Student: What is the target, and where does the binder sit?

Tutor: It is a bacterial 7-carboxy-7-deazaguanine synthase. A 71-residue minibinder lies against a patch of loops and neighbouring helix and strand residues. Nothing here comes from an assay: structures and binding effects alike are predictions.

Student: The target sequence is: MVLRITEIFHSLQGESTTVGLPTVFVRLTGCPLRCGYCDTAYAFKGGTRLTLQDILDKVRSYGCMRVCVTGGEPLAQPGCIDLLRLLCDEGFAVSLETSGALDIAEVDPRVLVVMDLKTPDSGECAKNRMENLAVLKPSDQIKFVLCSRADYEWARACLKEHTLETRFHVLFSPSWNELNPAMLAEWILEDRLSVRFQLQLHKILWNDAAGR

The starting binder is: SLDGLTEEEVKERIREWLEFYRPYYPDFTEDEVRELFNFMVRKADESKSFMEFREDFPFFLWEFIEEVRRR

Backbone model:
Amino acid sequence: MVLRITEIFHSLQGESTTVGLPTVFVRLTGCPLRCGYCDTAYAFKGGTRLTLQDILDKVRSYGCMRVCVTGGEPLAQPGCIDLLRLLCDEGFAVSLETSGALDIAEVDPRVLVVMDLKTPDSGECAKNRMENLAVLKPSDQIKFVLCSRADYEWARACLKEHTLETRFHVLFSPSWNELNPAMLAEWILEDRLSVRFQLQLHKILWNDAAGR
Amino acid sequence: SLDGLTEEEVKERIREWLEFYRPYYPDFTEDEVRELFNFMVRKADESKSFMEFREDFPFFLWEFIEEVRRR
């Protein structure tokens, strides 16, 4: 018995460099952060206890070889490390979505990490673990969810301070209903940033249903 | 002991895990951190196995953080 699971489901990846690809999502229960823009609050509590084998069997039932481990905060559960390794060993293409508050050093290097850097407007910026930048791989992704011009300027300063544009794949996403996407796109172009502008695909597809 | 670990070995693992989760309680006073450690020692003593305690540790932490926030 290893992990508390909120849901396992098959859908399209809504974000990252793999956006639009069919993916099986494994959502682990529990998140200590309360970001203002979080749309997965339903994953904070509850969940079902599943063994690693139970999870693997469910994932295999979908016939899709791409798996995204997410949550809450999946790294908060110690068995997450074991799950990631198991899925990689079984031949899946595995990604991990994490807030970046916890140490990621034990994550299997075969896993594609998508790590948030929390902005000031998130209310959780102080919980960023900047030491994780030394552990990430060039193939990994850093995501900023931007709520305002002030967040944009903060993120831009962060890019320069840590040379992120040349080290990793960097994603800028406008916070749904808080930042005009066209404005963010123009700012990126004006400042000639080497970042990926990204809308959340599920918000586009399910606009009214995605009000989570 | 749990699964052949001594009390001191369990306490050392608790210290290591609390350090891992440190970002989640950055504003706890020294007294609150000490209280959290003692709470986790009690939870270890109540657990059936070390693996069960390890698996439940983050959920015990959330329980404790919520308790402190209510004060």

The first round puts isoleucine in place of binder Glu55, which touches target Val2 from helix 3. Does that mature affinity?

Tutor: No, it erodes predicted affinity, so the start remains our reference, the best design so far. Isoleucine still touches Val2, suggesting that glutamate offers something beyond packing, perhaps its charge.

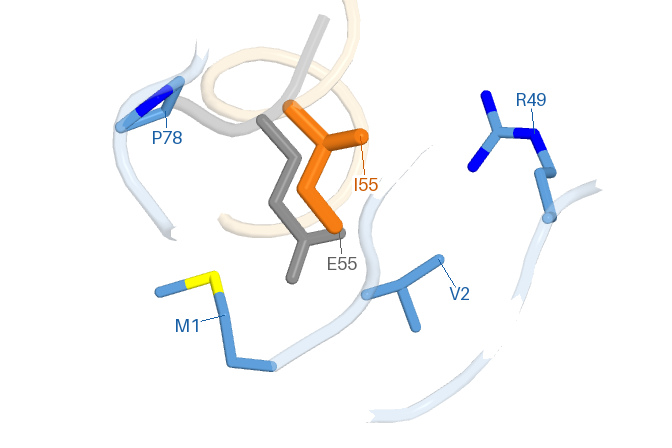
Isoleucine (orange) in place of binder Glu55 (gray), with target Met1, Val2, Arg49 and Pro78 (blue). The close-ups each come from a single predicted structure, whose polar contacts are dashed; the text follows the consensus of the predictions, so the two can differ.

Student: Binder Phe59, in helix 3, rests against target Arg4, Thr29 and Gln77. Is glutamine in its place a gain or a loss?

Tutor: A large predicted loss. The binder can no longer be placed reliably, perhaps because a flexible amide cannot replace the ring's broad packing surface.

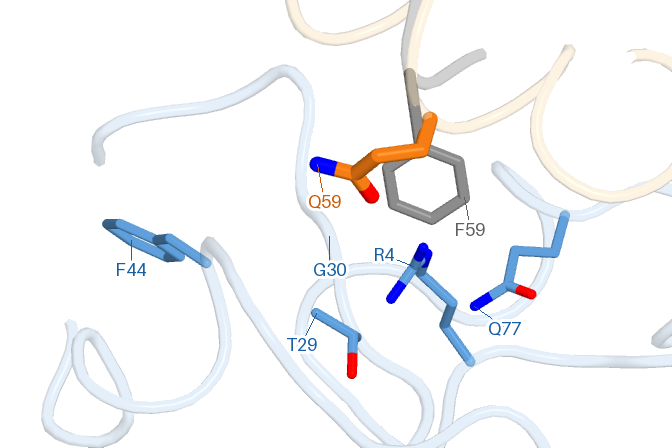
Glutamine in place of binder Phe59, with target Arg4, Thr29 and Gln77.

Student: What is expected from valine in place of Arg54 with phenylalanine in place of Pro58? Both original helix 3 residues touch target Pro78, and Pro58 also meets Ala76.

Tutor: Probably much diminished binding, with no dependable docked arrangement. Phenylalanine may crowd a spot suited to compact proline, but either mutation could be responsible.

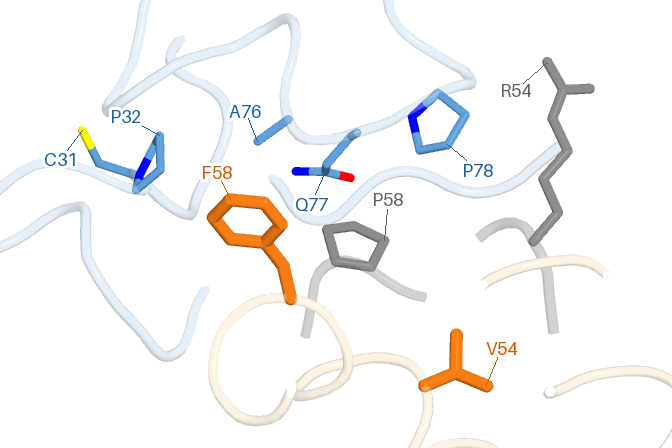
Valine and phenylalanine in place of binder Arg54 and Pro58, with target Ala76, Gln77 and Pro78.

Student: Keep, cut or indifferent: serine in place of the binder's own Thr29, a loop residue without lasting target contact?

Tutor: Indifferent; predicted binding is about flat, and the reference stays. Serine makes no lasting contact either. Binder Tyr24 loses touch with target Ala101, apparently at little cost.

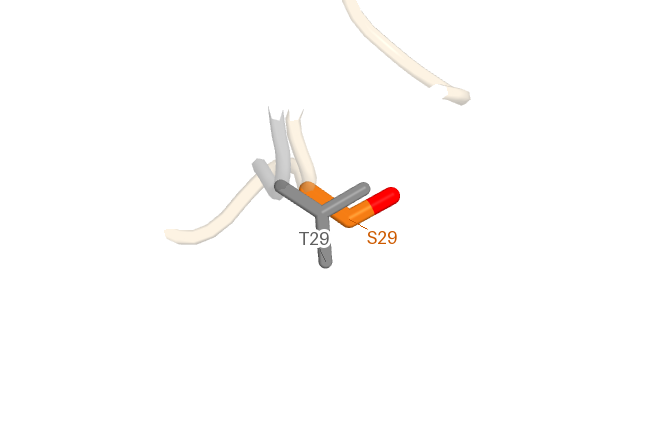
Serine in place of binder Thr29, with no target residue near enough to draw.

Student: Binder Tyr24, in helix 1, meets target Pro32, Leu33, Ala101 and Leu102, while Asp56, in helix 3, forms salt bridges with target Arg4 and Arg49. Do phenylalanine in place of Tyr24 and valine in place of Asp56 together improve on the reference?

Tutor: No, modelled binding declines. Phenylalanine trades Ala101 for target Ala76, and valine loses both salt bridges. Removing that charge pairing is a plausible cause, though the mutations are not separated.

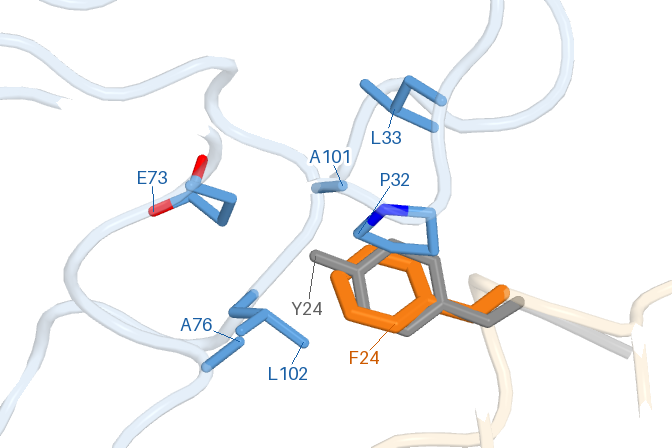
Phenylalanine in place of binder Tyr24, with target Pro32, Leu33, Ala76, Ala101 and Leu102.

Student: How does affinity change with arginine in place of binder Glu55, beside target Val2?

Tutor: Predicted affinity falls. The Val2 contact survives, but a positive charge now sits near target Arg49, and the two probably repel.

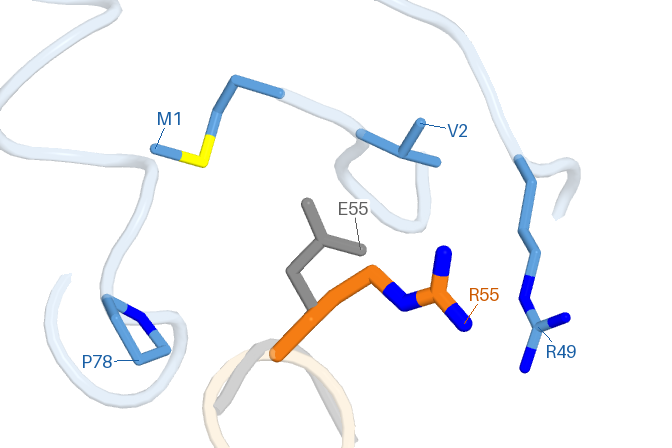
Arginine in place of binder Glu55, with target Val2 and Arg49.

Student: Would arginine in place of binder Phe59, the ring against target Arg4, Thr29 and Gln77, mature affinity?

Tutor: No, it sharply erodes computed affinity and leaves the binder's placement uncertain. As with glutamine, ring packing is presumably lost, and positive charge beside Arg4 may add to the cost.

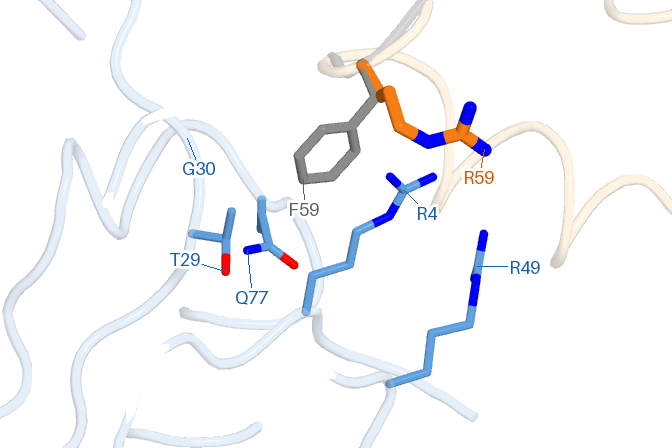
Arginine in place of binder Phe59, overlaid on the reference pose, with target Arg4, Thr29 and Gln77.

Student: Next comes threonine in place of Tyr24, with glutamine in place of Glu66. The tyrosine covers target Pro32, Leu33, Ala101 and Leu102; the helix 3 glutamate has no persistent partner. Gain or loss?

Tutor: A predicted loss. Threonine reaches only Pro32 and Leu102, while glutamine grazes target Arg34. A short side chain probably covers this nonpolar patch less well, although the glutamine may contribute.

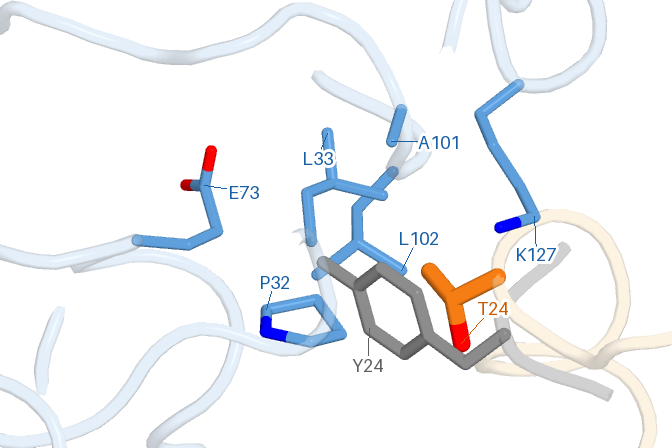
Threonine in place of binder Tyr24, with target Pro32, Leu33, Ala101 and Leu102.

Student: In helix 3, Arg54 touches target Pro78, and Trp62 touches target Cys31, Pro32 and Ala76. What should I expect from histidine in place of Arg54 plus phenylalanine in place of Trp62?

Tutor: Improved binding is expected, and both enter the reference. Histidine retains Pro78; phenylalanine keeps tryptophan's partners and adds target Gly30. The smaller ring may settle more snugly against that loop, but neither mutation can take sole credit.

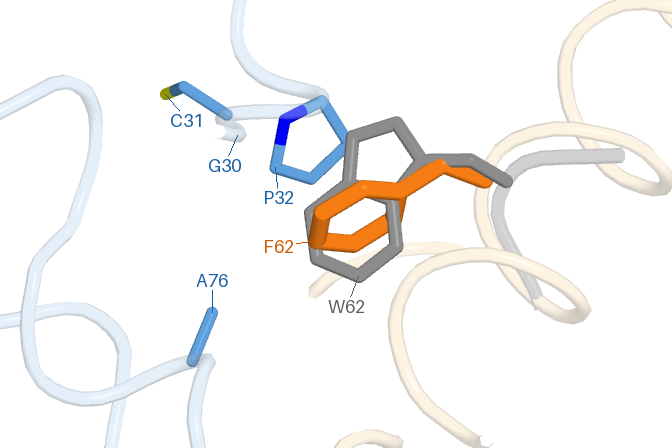
Phenylalanine in place of binder Trp62, with target Gly30, Cys31, Pro32 and Ala76.

Student: Binder Glu55 now touches target Met1 and Val2 and hydrogen-bonds to the Val2 backbone. What is your call on tryptophan in its place?

Tutor: Cut; predicted binding worsens. Tryptophan touches both residues but lacks the hydrogen bond. Like isoleucine and arginine, it also removes negative charge near target Arg49, a possible common cause.

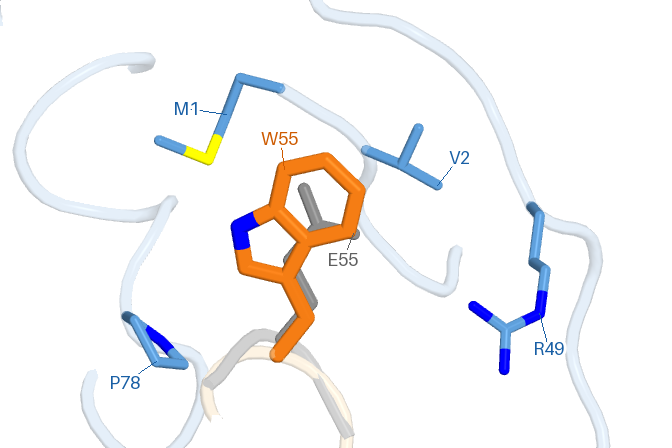
Tryptophan in place of binder Glu55, with target Met1, Val2 and Arg49.

Student: Does isoleucine in place of Phe50, a helix 3 residue with no regular target contact, beat the reference?

Tutor: Yes, modelled binding improves, and the mutation is carried forward. Isoleucine has no regular target contact either, so the contacts do not explain the gain.

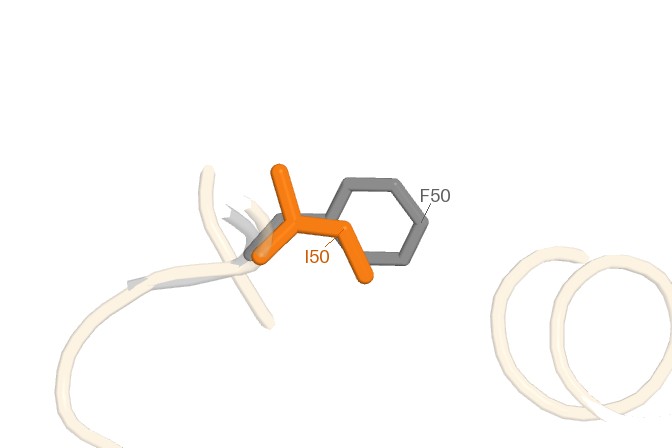
Isoleucine in place of binder Phe50, with no target residue near enough to draw.

Student: Describe the effect of tyrosine in place of binder Phe59, which still meets target Arg4, Thr29 and Gln77.

Tutor: Predicted affinity falls steeply. Tyrosine lies against Arg4 and Gln77 and hydrogen-bonds to Gln77 and the Thr29 backbone. Elsewhere, binder Glu55 gains a salt bridge with target Arg49 but leaves Met1, binder Pro23 leaves target Ala101, and binder Glu66 loses the reference's salt bridge with target Lys45. Accommodating the hydroxyl may shift the binder, costing more than the new bonds repay.

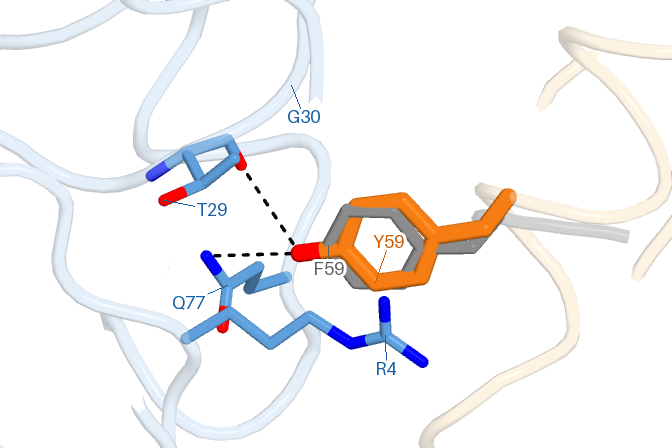
Tyrosine in place of binder Phe59, with target Arg4, Thr29, Gly30 and Gln77.

Student: Binder Phe62 sits against target Gly30, Cys31, Pro32 and Ala76. Is arginine in its place affinity-maturing?

Tutor: No, computed affinity erodes badly, and no trustworthy binding geometry emerges. This largely nonpolar surface probably offers little compensation for burying a charge.

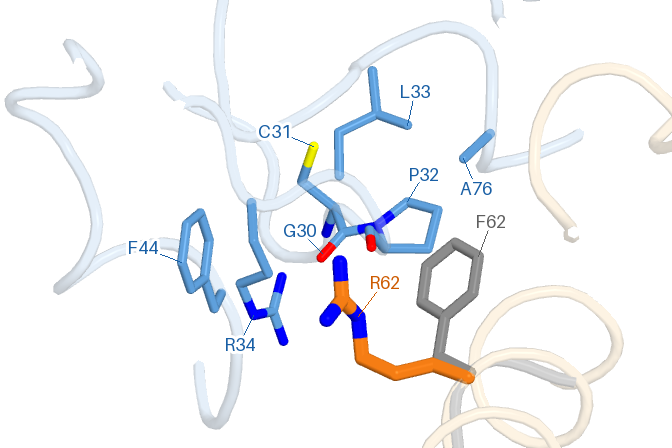
Arginine in place of binder Phe62, overlaid on the reference pose, with target Gly30, Cys31, Pro32 and Ala76.

Student: Is asparagine in place of Pro26, a binder loop residue leaning on target Lys127, a gain or a loss?

Tutor: A predicted gain, and it joins the reference. Asparagine only brushes target Ala126 and Lys127, which hardly explains it. Replacing rigid proline might let the loop relax.

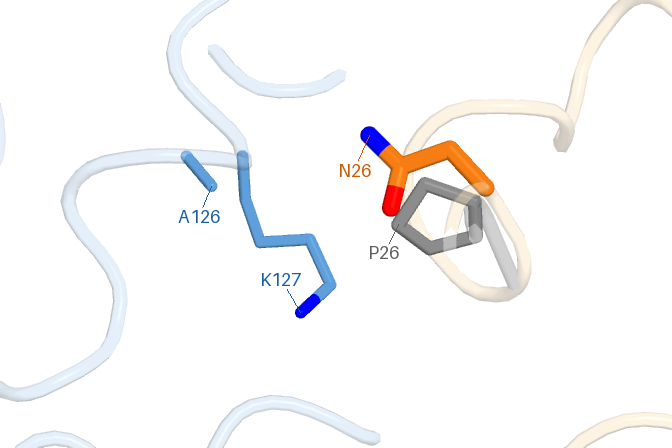
Asparagine in place of binder Pro26, with target Ala126 and Lys127.

Student: Binder Tyr21, in helix 1, touches target Ala76 and Leu102 and hydrogen-bonds to the Ala76 backbone. What is expected from leucine in its place, together with tryptophan in place of Phe59, against target Arg4, Thr29 and Gln77?

Tutor: Much diminished binding is expected. Leucine keeps only Leu102, and tryptophan trades Gln77 for target Gly30. Binder Phe62 loses Ala76, while binder Arg69 no longer sits near the like-charged target Lys127. The weakened hold on Ala76 and the bulkier ring could each be to blame.

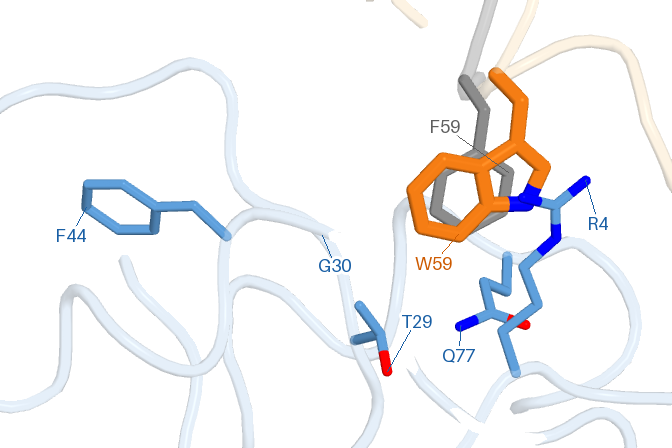
Tryptophan in place of binder Phe59, with target Arg4, Thr29, Gly30 and Gln77.

Student: Which design is best overall?

Tutor: The one carrying Asn26, Ile50, His54 and Phe62. It is predicted to bind far better than the start, with a confidently modelled interface. Its sequence is: SLDGLTEEEVKERIREWLEFYRPYYNDFTEDEVRELFNFMVRKADESKSIMEFHEDFPFFLFEFIEEVRRR

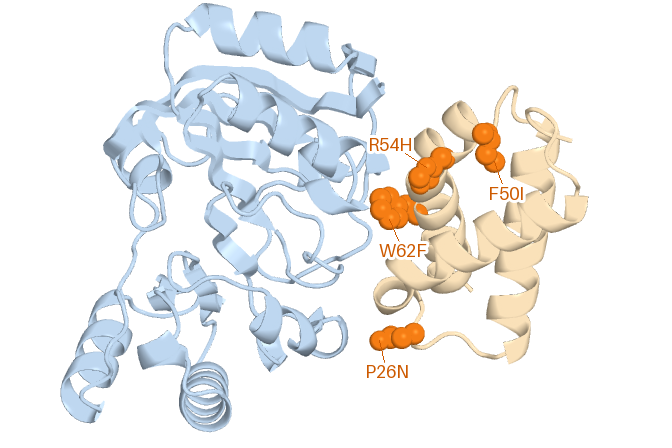
The final complex, with the target pale blue, the binder pale orange and the changed side chains as orange spheres.

Student: So what does this target want from a binder?

Tutor: The predictions favor phenylalanine at binder position 59, against target Arg4, Thr29 and Gln77, and phenylalanine at 62, against the target's Gly30 to Pro32 loop. The latter's gain comes paired with His54, which joins compact Pro58 on target Pro78. In helix 1, they favor keeping Tyr21 and Tyr24 over the nonpolar patch around target Leu102, although that evidence comes from paired mutations. Acidic Glu55 and, less certainly, Asp56 appear to suit the target's nearby arginines. Ile50 and Asn26 bring predicted gains with little or no direct contact.

They argue against arginine at 55, 59 or 62, hydrophobic replacements at 55, and polar groups at 59, even a single hydroxyl that makes new hydrogen bonds.